The target is a DUF1488 domain-containing protein from Nitrosomonadales.

Target sequence: MNHHRVKRNEFRLGDGAAVSIEYWTDPKTVCVAAFGTDGHQISLAVYQASVDSADAFNPQIQEALIDSLANALEYDLINHPEIHVRKR

Starting nanobody, numbered sequentially: EVQLQASGGGLVQAGGSLRLSCAASGRSISNYDMAWFRQAPGKEREFVTAIKPDGIYFSYTDSVKGRFTISRDNAKNTVYLEMNSLKPEDTAVYYCATTRRLPGSLYMPESSVDYWGQGTQVTVSS

Predicted complex (target, then binder):
Amino acid sequence: MNHHRVKRNEFRLGDGAAVSIEYWTDPKTVCVAAFGTDGHQISLAVYQASVDSADAFNPQIQEALIDSLANALEYDLINHPEIHVRKR
Amino acid sequence: EVQLQASGGGLVQAGGSLRLSCAASGRSISNYDMAWFRQAPGKEREFVTAIKPDGIYFSYTDSVKGRFTISRDNAKNTVYLEMNSLKPEDTAVYYCATTRRLPGSLYMPESSVDYWGQGTQVTVSS
Repeated sequence: MNHHRVKRNEFRLGDGAAVSIEYWTDPKTVCVAAFGTDGHQISLAVYQASVDSADAFNPQIQEALIDSLANALEYDLINHPEIHVRKR
Repeated sequence: EVQLQASGGGLVQAGGSLRLSCAASGRSISNYDMAWFRQAPGKEREFVTAIKPDGIYFSYTDSVKGRFTISRDNAKNTVYLEMNSLKPEDTAVYYCATTRRLPGSLYMPESSVDYWGQGTQVTVSS
């Protein structure tokens, strides 16, 4: 897990839980996942996109990838609640 | 009608590696979402990873992120799962699955799967 997560979006799940959609980069990928207020990951999966090495430092391309991943994750959290992992 | 043949499973010690292949026939998978699921003994089948037709967008369940790599070769009509740093908890039958593209999603619900492979057993001993 990358230490430099950046908040992208916030919303509440159907049970009222606050969710932060956050992104970070790994070599050759952009990563997005959902986190609770305690900092633990609450989405079942990490959503990723490959970054072409020619585009690795292009902020417009990175921004577009982050937006696509964040939108997909929000859509899935709303429409497929089973991907929401929660500790008791 | 798409037929999926998963292979490459076996017995491996913890910390080891395996590479699974899922060869498709009957139809090109170049416009299909592809995924791997797994079913451990006594448990329900669970989502592991998915990859979009373009090979650019993909997702991994958190428990395998950083250890498993999904890839696809549309020219060979094949999807791969490279599994590294295997743990006993990874022991399961691994199934490849496909569906027509699911817009706006990087998750494949089991109910949306059009075609399943027969599965390949992965056993990780400690």

All structures and binding changes here were predicted by computer, not measured in the lab.

## Mutant 1: Ile56 to Asp

All told, the Ile56 to Asp mutant in CDR2 was predicted to bind much more weakly. Ile56 had made a backbone hydrogen bond to target Ser50, and the mutant could not be placed reliably. Asp can make the same backbone bond, so the contacts don't explain the loss.

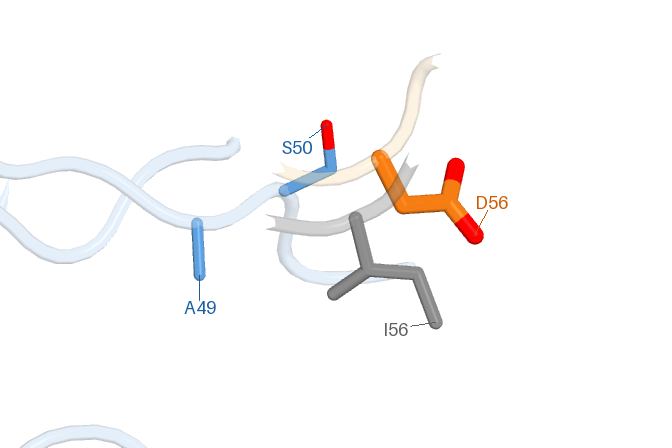
Ile56 to Asp near target Ala49 and Ser50, with the old side chain gray, the new one orange and target residues blue. These views use one predicted model apiece and draw its polar contacts as dashes; the text counts only contacts that most of the models share.

## Mutant 2: Tyr57 to Val

Relative to the baseline, Tyr57 to Val in CDR2 made the predicted interaction far weaker. The ring had covered target Ala49, Leu65, Ser68 and Leu69, a mostly greasy patch between strand and helix. No dependable complex emerged, perhaps because Val was too short to reach it.

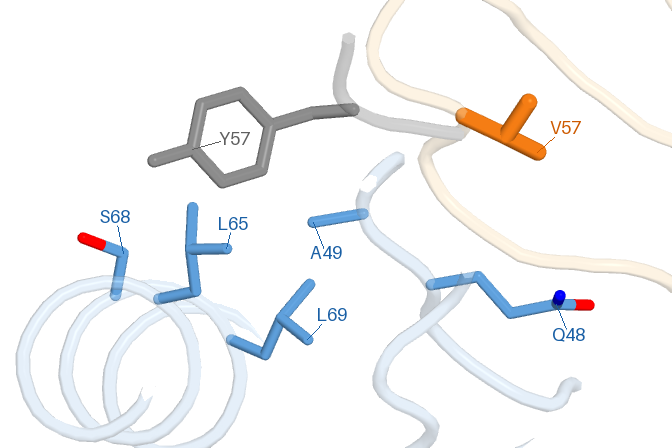
Tyr57 to Val, laid onto the baseline pose, near target Ala49, Leu65, Ser68 and Leu69.

## Mutant 3: Leu106 to Phe

When introduced into CDR3, Leu106 to Phe impaired predicted binding. Leu had nestled against target Tyr47 and Ala72, its backbone hydrogen-bonded to Asp76. Phe kept the packing and reached Leu69, but binder residues 106 and 107 both lost their backbone bonds to Asp76. The larger ring probably displaced the loop.

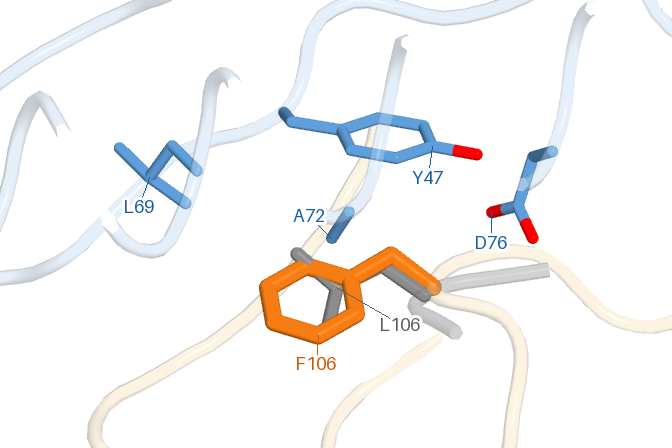
Leu106 to Phe among target Tyr47, Leu69, Ala72 and Asp76.

## Mutant 4: Positions 56, 58, 59 and 106

Ile56 to Val, Phe58 to Trp, Ser59 to Met and Leu106 to His, placed in the baseline, shifted predicted binding very unfavorably. The original CDR2 residues had lined the target strand from Tyr47 to Ser50. With the binding mode now uncertain, no single mutation could be blamed.

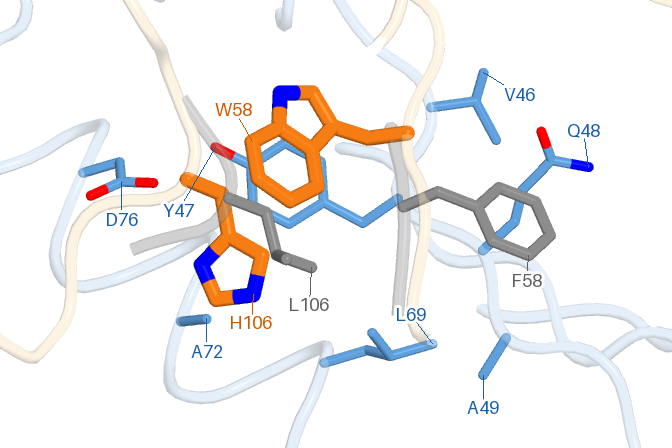
Phe58 to Trp and Leu106 to His near target Tyr47, Gln48, Ala49 and Ala72.

## Mutant 5: Positions 56, 57, 58 and 106

All told, the mutant with Ile56 to Thr, Tyr57 to His, Phe58 to Val and Leu106 to Ile was predicted to bind far more weakly. It found no convincing orientation. Shrinking both CDR2 aromatics may have stripped too much cover from target Ala49 and its neighbors.

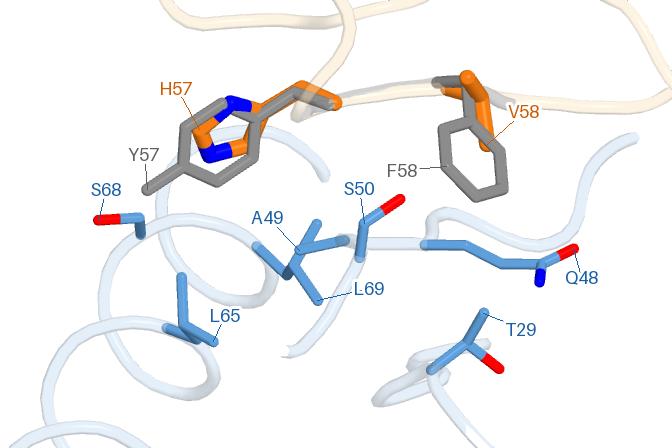
Phe58 to Val and Tyr57 to His, overlaid on the baseline pose, near target Gln48, Ala49 and Leu69.

## Mutant 6: Leu106 to Glu

Relative to the baseline, Leu106 to Glu made the modelled interaction much weaker. No reliable complex formed. A carboxylate in place of Leu would be partly buried against target Tyr47 and Ala72 and close to acidic Asp76, both likely costly.

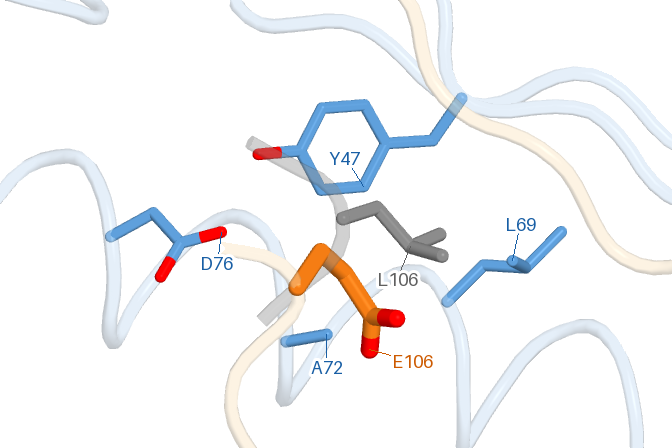
Leu106 to Glu near target Tyr47, Ala72 and Asp76.

## Mutant 7: Positions 57, 58, 59 and 105

Introduced together, Tyr57 to His, Phe58 to Tyr, Ser59 to Gln and Ser105 to Tyr severely impaired predicted binding. Ser105 in CDR3 had hydrogen-bonded to target Asp76, which a long Tyr could hardly do from the same spot. The placement was too uncertain to separate this from the CDR2 changes.

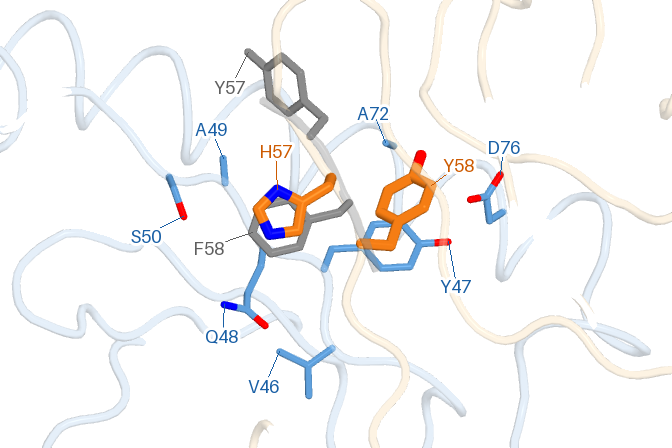
Tyr57 to His and Phe58 to Tyr near target Tyr47, Gln48, Ala49 and Ser50.

## Mutant 8: Ser59 to Trp

Ser59 to Trp, placed in the baseline's CDR2, shifted computed binding sharply for the worse. Ser had sat against target Tyr47, and the mutant had no trustworthy fit. There was probably no room for an indole where the two chains run so close.

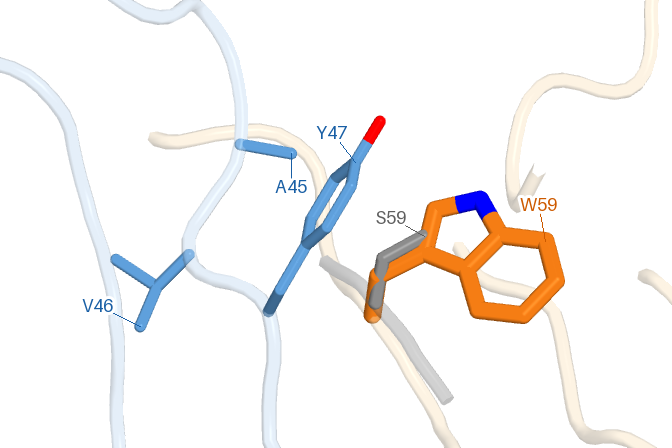
Ser59 to Trp beside target Ala45, Val46 and Tyr47.

## Mutant 9: Ser105 to Val

All told, the Ser105 to Val mutant was predicted to bind much more weakly. Ser had touched target Tyr75 and hydrogen-bonded to Asp76, whereas Val merely rested against Asp76 and His80. Binder Tyr107 also lost its backbone bond to Asp76, and framework Lys65 its salt bridge to target Asp26. The hydroxyl seemed to help anchor CDR3.

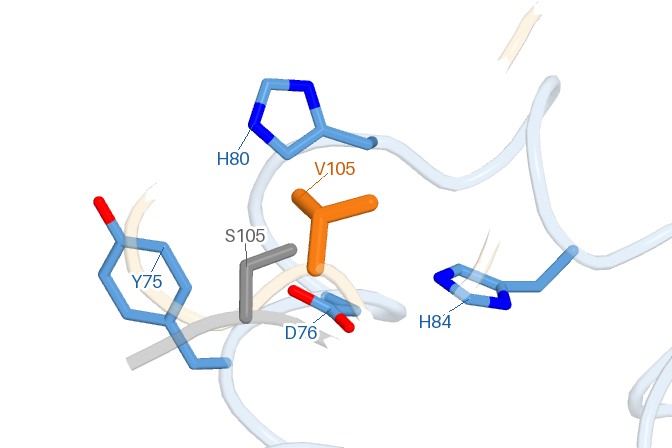
Ser105 to Val near target Tyr75, Asp76 and His80.

## Mutant 10: Gly104 to Tyr

Relative to the baseline, Gly104 to Tyr in CDR3 made the predicted interaction stronger. Gly had only grazed target Ala72, Tyr75 and Asp76, while the new ring lay against Tyr75 on the helix. That added aromatic contact apparently outweighed the loss of binder Tyr107's hydrogen bond to target Glu82. This mutant became the baseline.

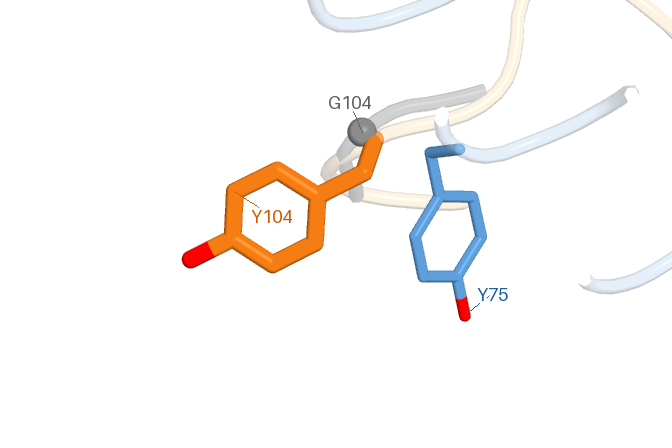
Gly104 to Tyr beside target Tyr75.

## Mutant 11: Positions 56, 57, 59 and 109

When introduced into this binder, Ile56 to Ser, Tyr57 to Val, Ser59 to Met and Pro109 to Val greatly impaired predicted binding. The complex was poorly defined. Val57 had already fared badly alone, and replacing Pro109, which leaned on target His80, may also have loosened CDR3.

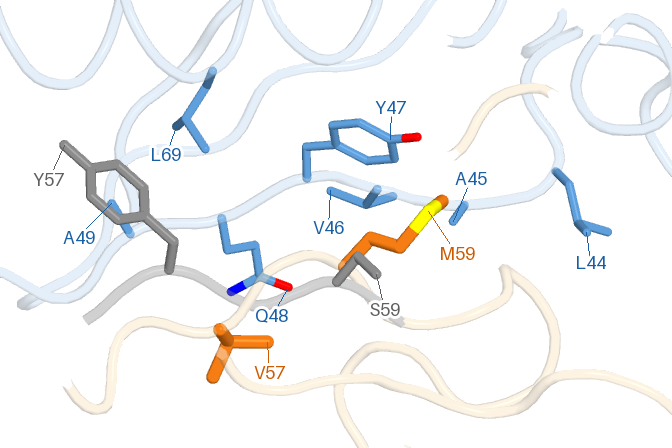
Tyr57 to Val and Ser59 to Met, superimposed on the baseline pose, near target Tyr47, Ala49 and Leu69.

## Mutant 12: Positions 57, 58, 106 and 107

Tyr57 to Leu, Phe58 to Arg, Leu106 to Val and Tyr107 to Phe, placed in the baseline, shifted predicted binding favorably. CDR2 actually lost contacts: Leu57 retained only target Leu69, Arg58 kept just the backbone bond to Gln48, and binder Ile56 no longer bonded to Ser50.

In CDR3, Val106 preserved Leu's contacts. Phe107 gave up target Leu44 and His80 for Tyr47, stayed against Glu82 and Ile83, and restored a backbone bond to Asp76. New hydrogen bonds joined binder Ser105 to target His80, and the binder's Glu110 backbone to Glu82. A better-seated CDR3 plausibly explained the gain, though no mutation could be credited alone. All four were carried forward.

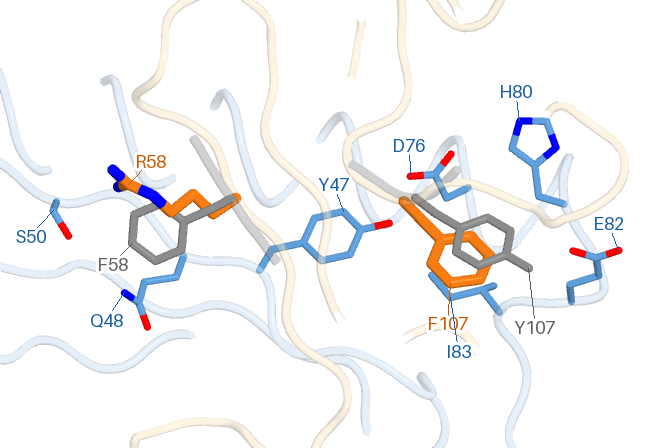
Tyr107 to Phe and Phe58 to Arg near target Tyr47, Gln48, Asp76, Glu82 and Ile83.

## Mutant 13: Ser111 to Ile

All told, the Ser111 to Ile mutant in CDR3 was predicted to bind far more weakly. Ser had only brushed target Glu82, and Ile made no lasting contact. Yet both new hydrogen bonds, from binder Ser105 and Glu110, disappeared, suggesting that the branched side chain altered the loop's shape.

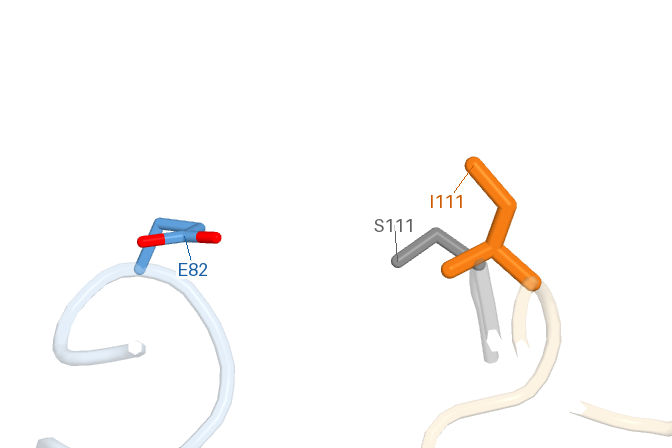
Ser111 to Ile near target Glu82.

## Mutant 14: Positions 56, 58, 102 and 106

Relative to the baseline, Ile56 to Ser, Arg58 to His, Leu102 to Tyr and Val106 to Leu made the expected interaction much weaker. No clear binding mode remained. Binder Ile56 and Leu102 had only skimmed the target, and Leu106 had worked earlier, so the contacts offered little explanation.

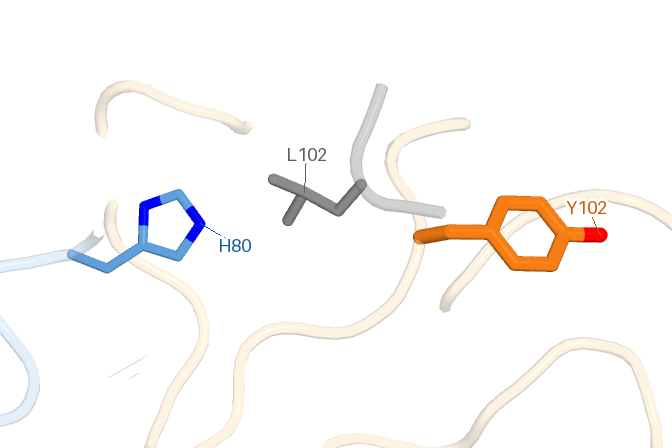
Leu102 to Tyr, laid onto the baseline pose, near target His80.

## Mutant 15: Positions 58, 102, 106 and 107

Introduced together, Arg58 to Leu, Leu102 to Ile, Val106 to Asn and Phe107 to Tyr badly impaired predicted binding. The nanobody could not be positioned with confidence. Polar Asn facing target Tyr47 and Ala72 was a plausible culprit, echoing Glu106, but was not tested alone.

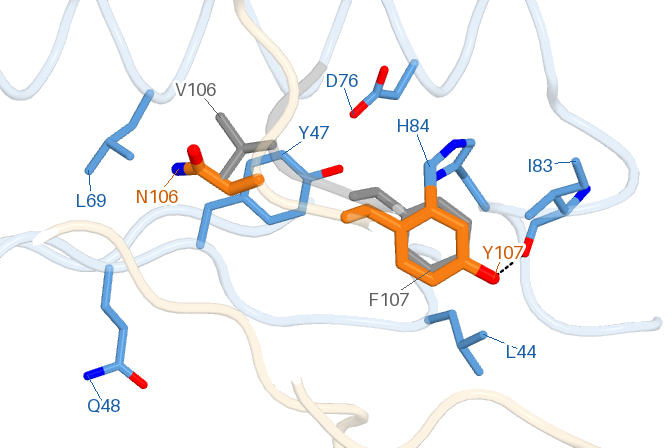
Phe107 to Tyr and Val106 to Asn near target Tyr47, Leu69, Asp76 and Ile83.

## Mutant 16: Phe107 to Ile

Phe107 to Ile, placed in the baseline, shifted modelled binding very unfavorably. Ile still touched target Tyr47 and picked up His84, but lost Glu82, Ile83 and the backbone bond to Asp76. Binder Glu110 also let go of Glu82. The site seemed to need a flat ring, beyond hydrophobicity alone.

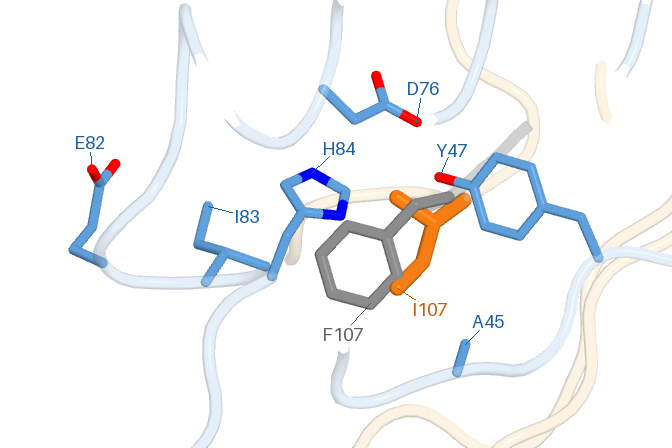
Phe107 to Ile among target Tyr47, Asp76, Glu82, Ile83 and His84.

## Mutant 17: Positions 106, 107, 111 and 112

All told, the mutant with Val106 to Ile, Phe107 to Tyr, Ser111 to Glu and Ser112 to Met was predicted to bind more weakly. Ile106 added contact with target Leu69, but Tyr107 lost Glu82 and the Asp76 bond, and Met112 stayed clear of the target. Glu111 sat near target Glu82, where repulsion may have helped break the bonds from binder Ser105 to His80 and Glu110 to Glu82.

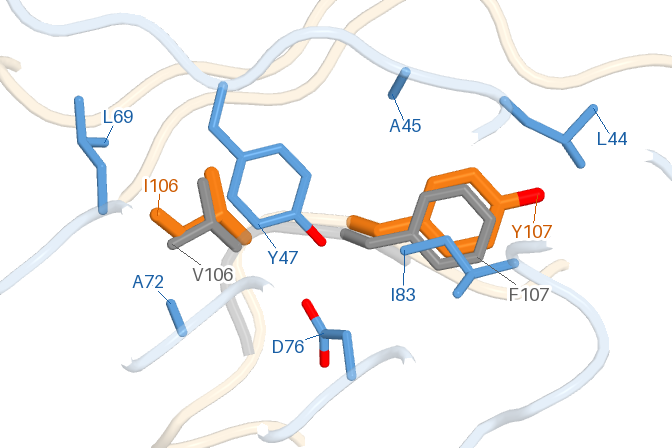
Phe107 to Tyr and Val106 to Ile near target Tyr47, Leu69, Ala72 and Ile83.

## Mutant 18: Positions 57, 58, 59 and 104

Relative to the baseline, Leu57 to Phe, Arg58 to Ala, Ser59 to Thr and Tyr104 to Phe made the predicted interaction far weaker. Phe57 regained target Ala49 and Leu65, while Ala58 and Thr59 kept their predecessors' contacts. However, Phe104 left target Tyr75, binder Ser105 lost His80, and Val106 lost Ala72 and Asp76. Gains in CDR2 apparently could not offset a loosened CDR3.

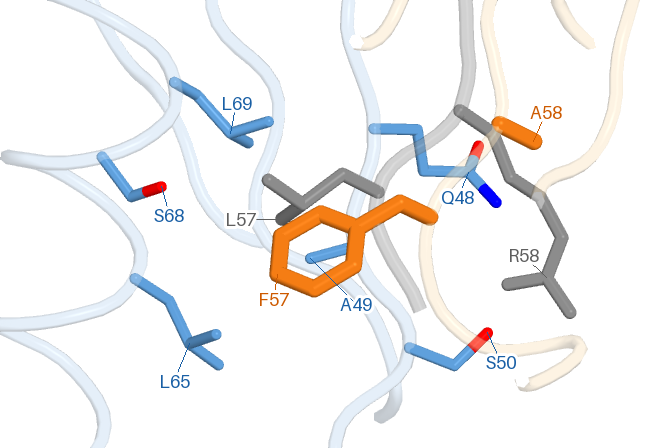
Leu57 to Phe and Arg58 to Ala near target Gln48, Ala49, Leu65 and Leu69.

## What the predictions favor

Mutant 12 was the best overall, carrying Leu57, Arg58, Tyr104, Val106 and Phe107. It was predicted to bind far better than the starting nanobody, with a confidently modelled interface.

Final sequence: EVQLQASGGGLVQAGGSLRLSCAASGRSISNYDMAWFRQAPGKEREFVTAIKPDGILRSYTDSVKGRFTISRDNAKNTVYLEMNSLKPEDTAVYYCATTRRLPYSVFMPESSVDYWGQGTQVTVSS

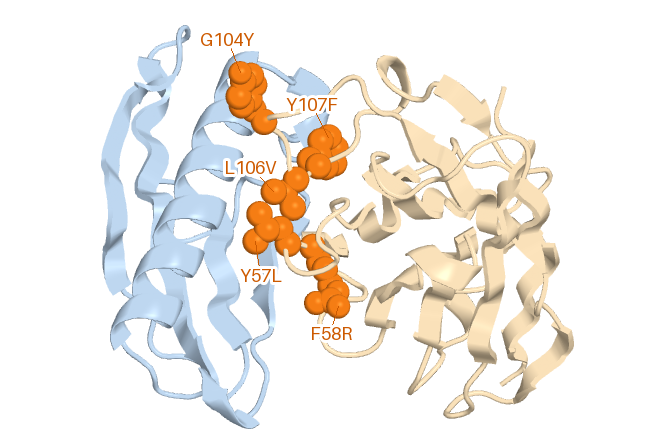
The final complex, with the target pale blue, the binder pale orange and side chains differing from the start as orange spheres.

The predictions favored a binder that paired its backbone with the target's exposed strand, through Arg58, Tyr60 and Asp62 bonding to target Gln48, Val46 and Leu44. Alongside, binder position 57 suited a hydrophobic side chain long enough to reach target Leu69, and 59 a small one.

In CDR3, they favored Tyr104 against target Tyr75, a small hydroxyl at 105 for Asp76 and His80, a compact aliphatic residue at 106 against Tyr47 and Ala72, and an aromatic ring at 107 against Tyr47 and Ile83. They disfavored Asp56, Val57, Trp59, Val105, charge or a large ring at 106, and Ile at 107 or 111. Above all, extra packing did not pay in these models when it cost CDR3 its hydrogen bonds to target Asp76, His80 and Glu82.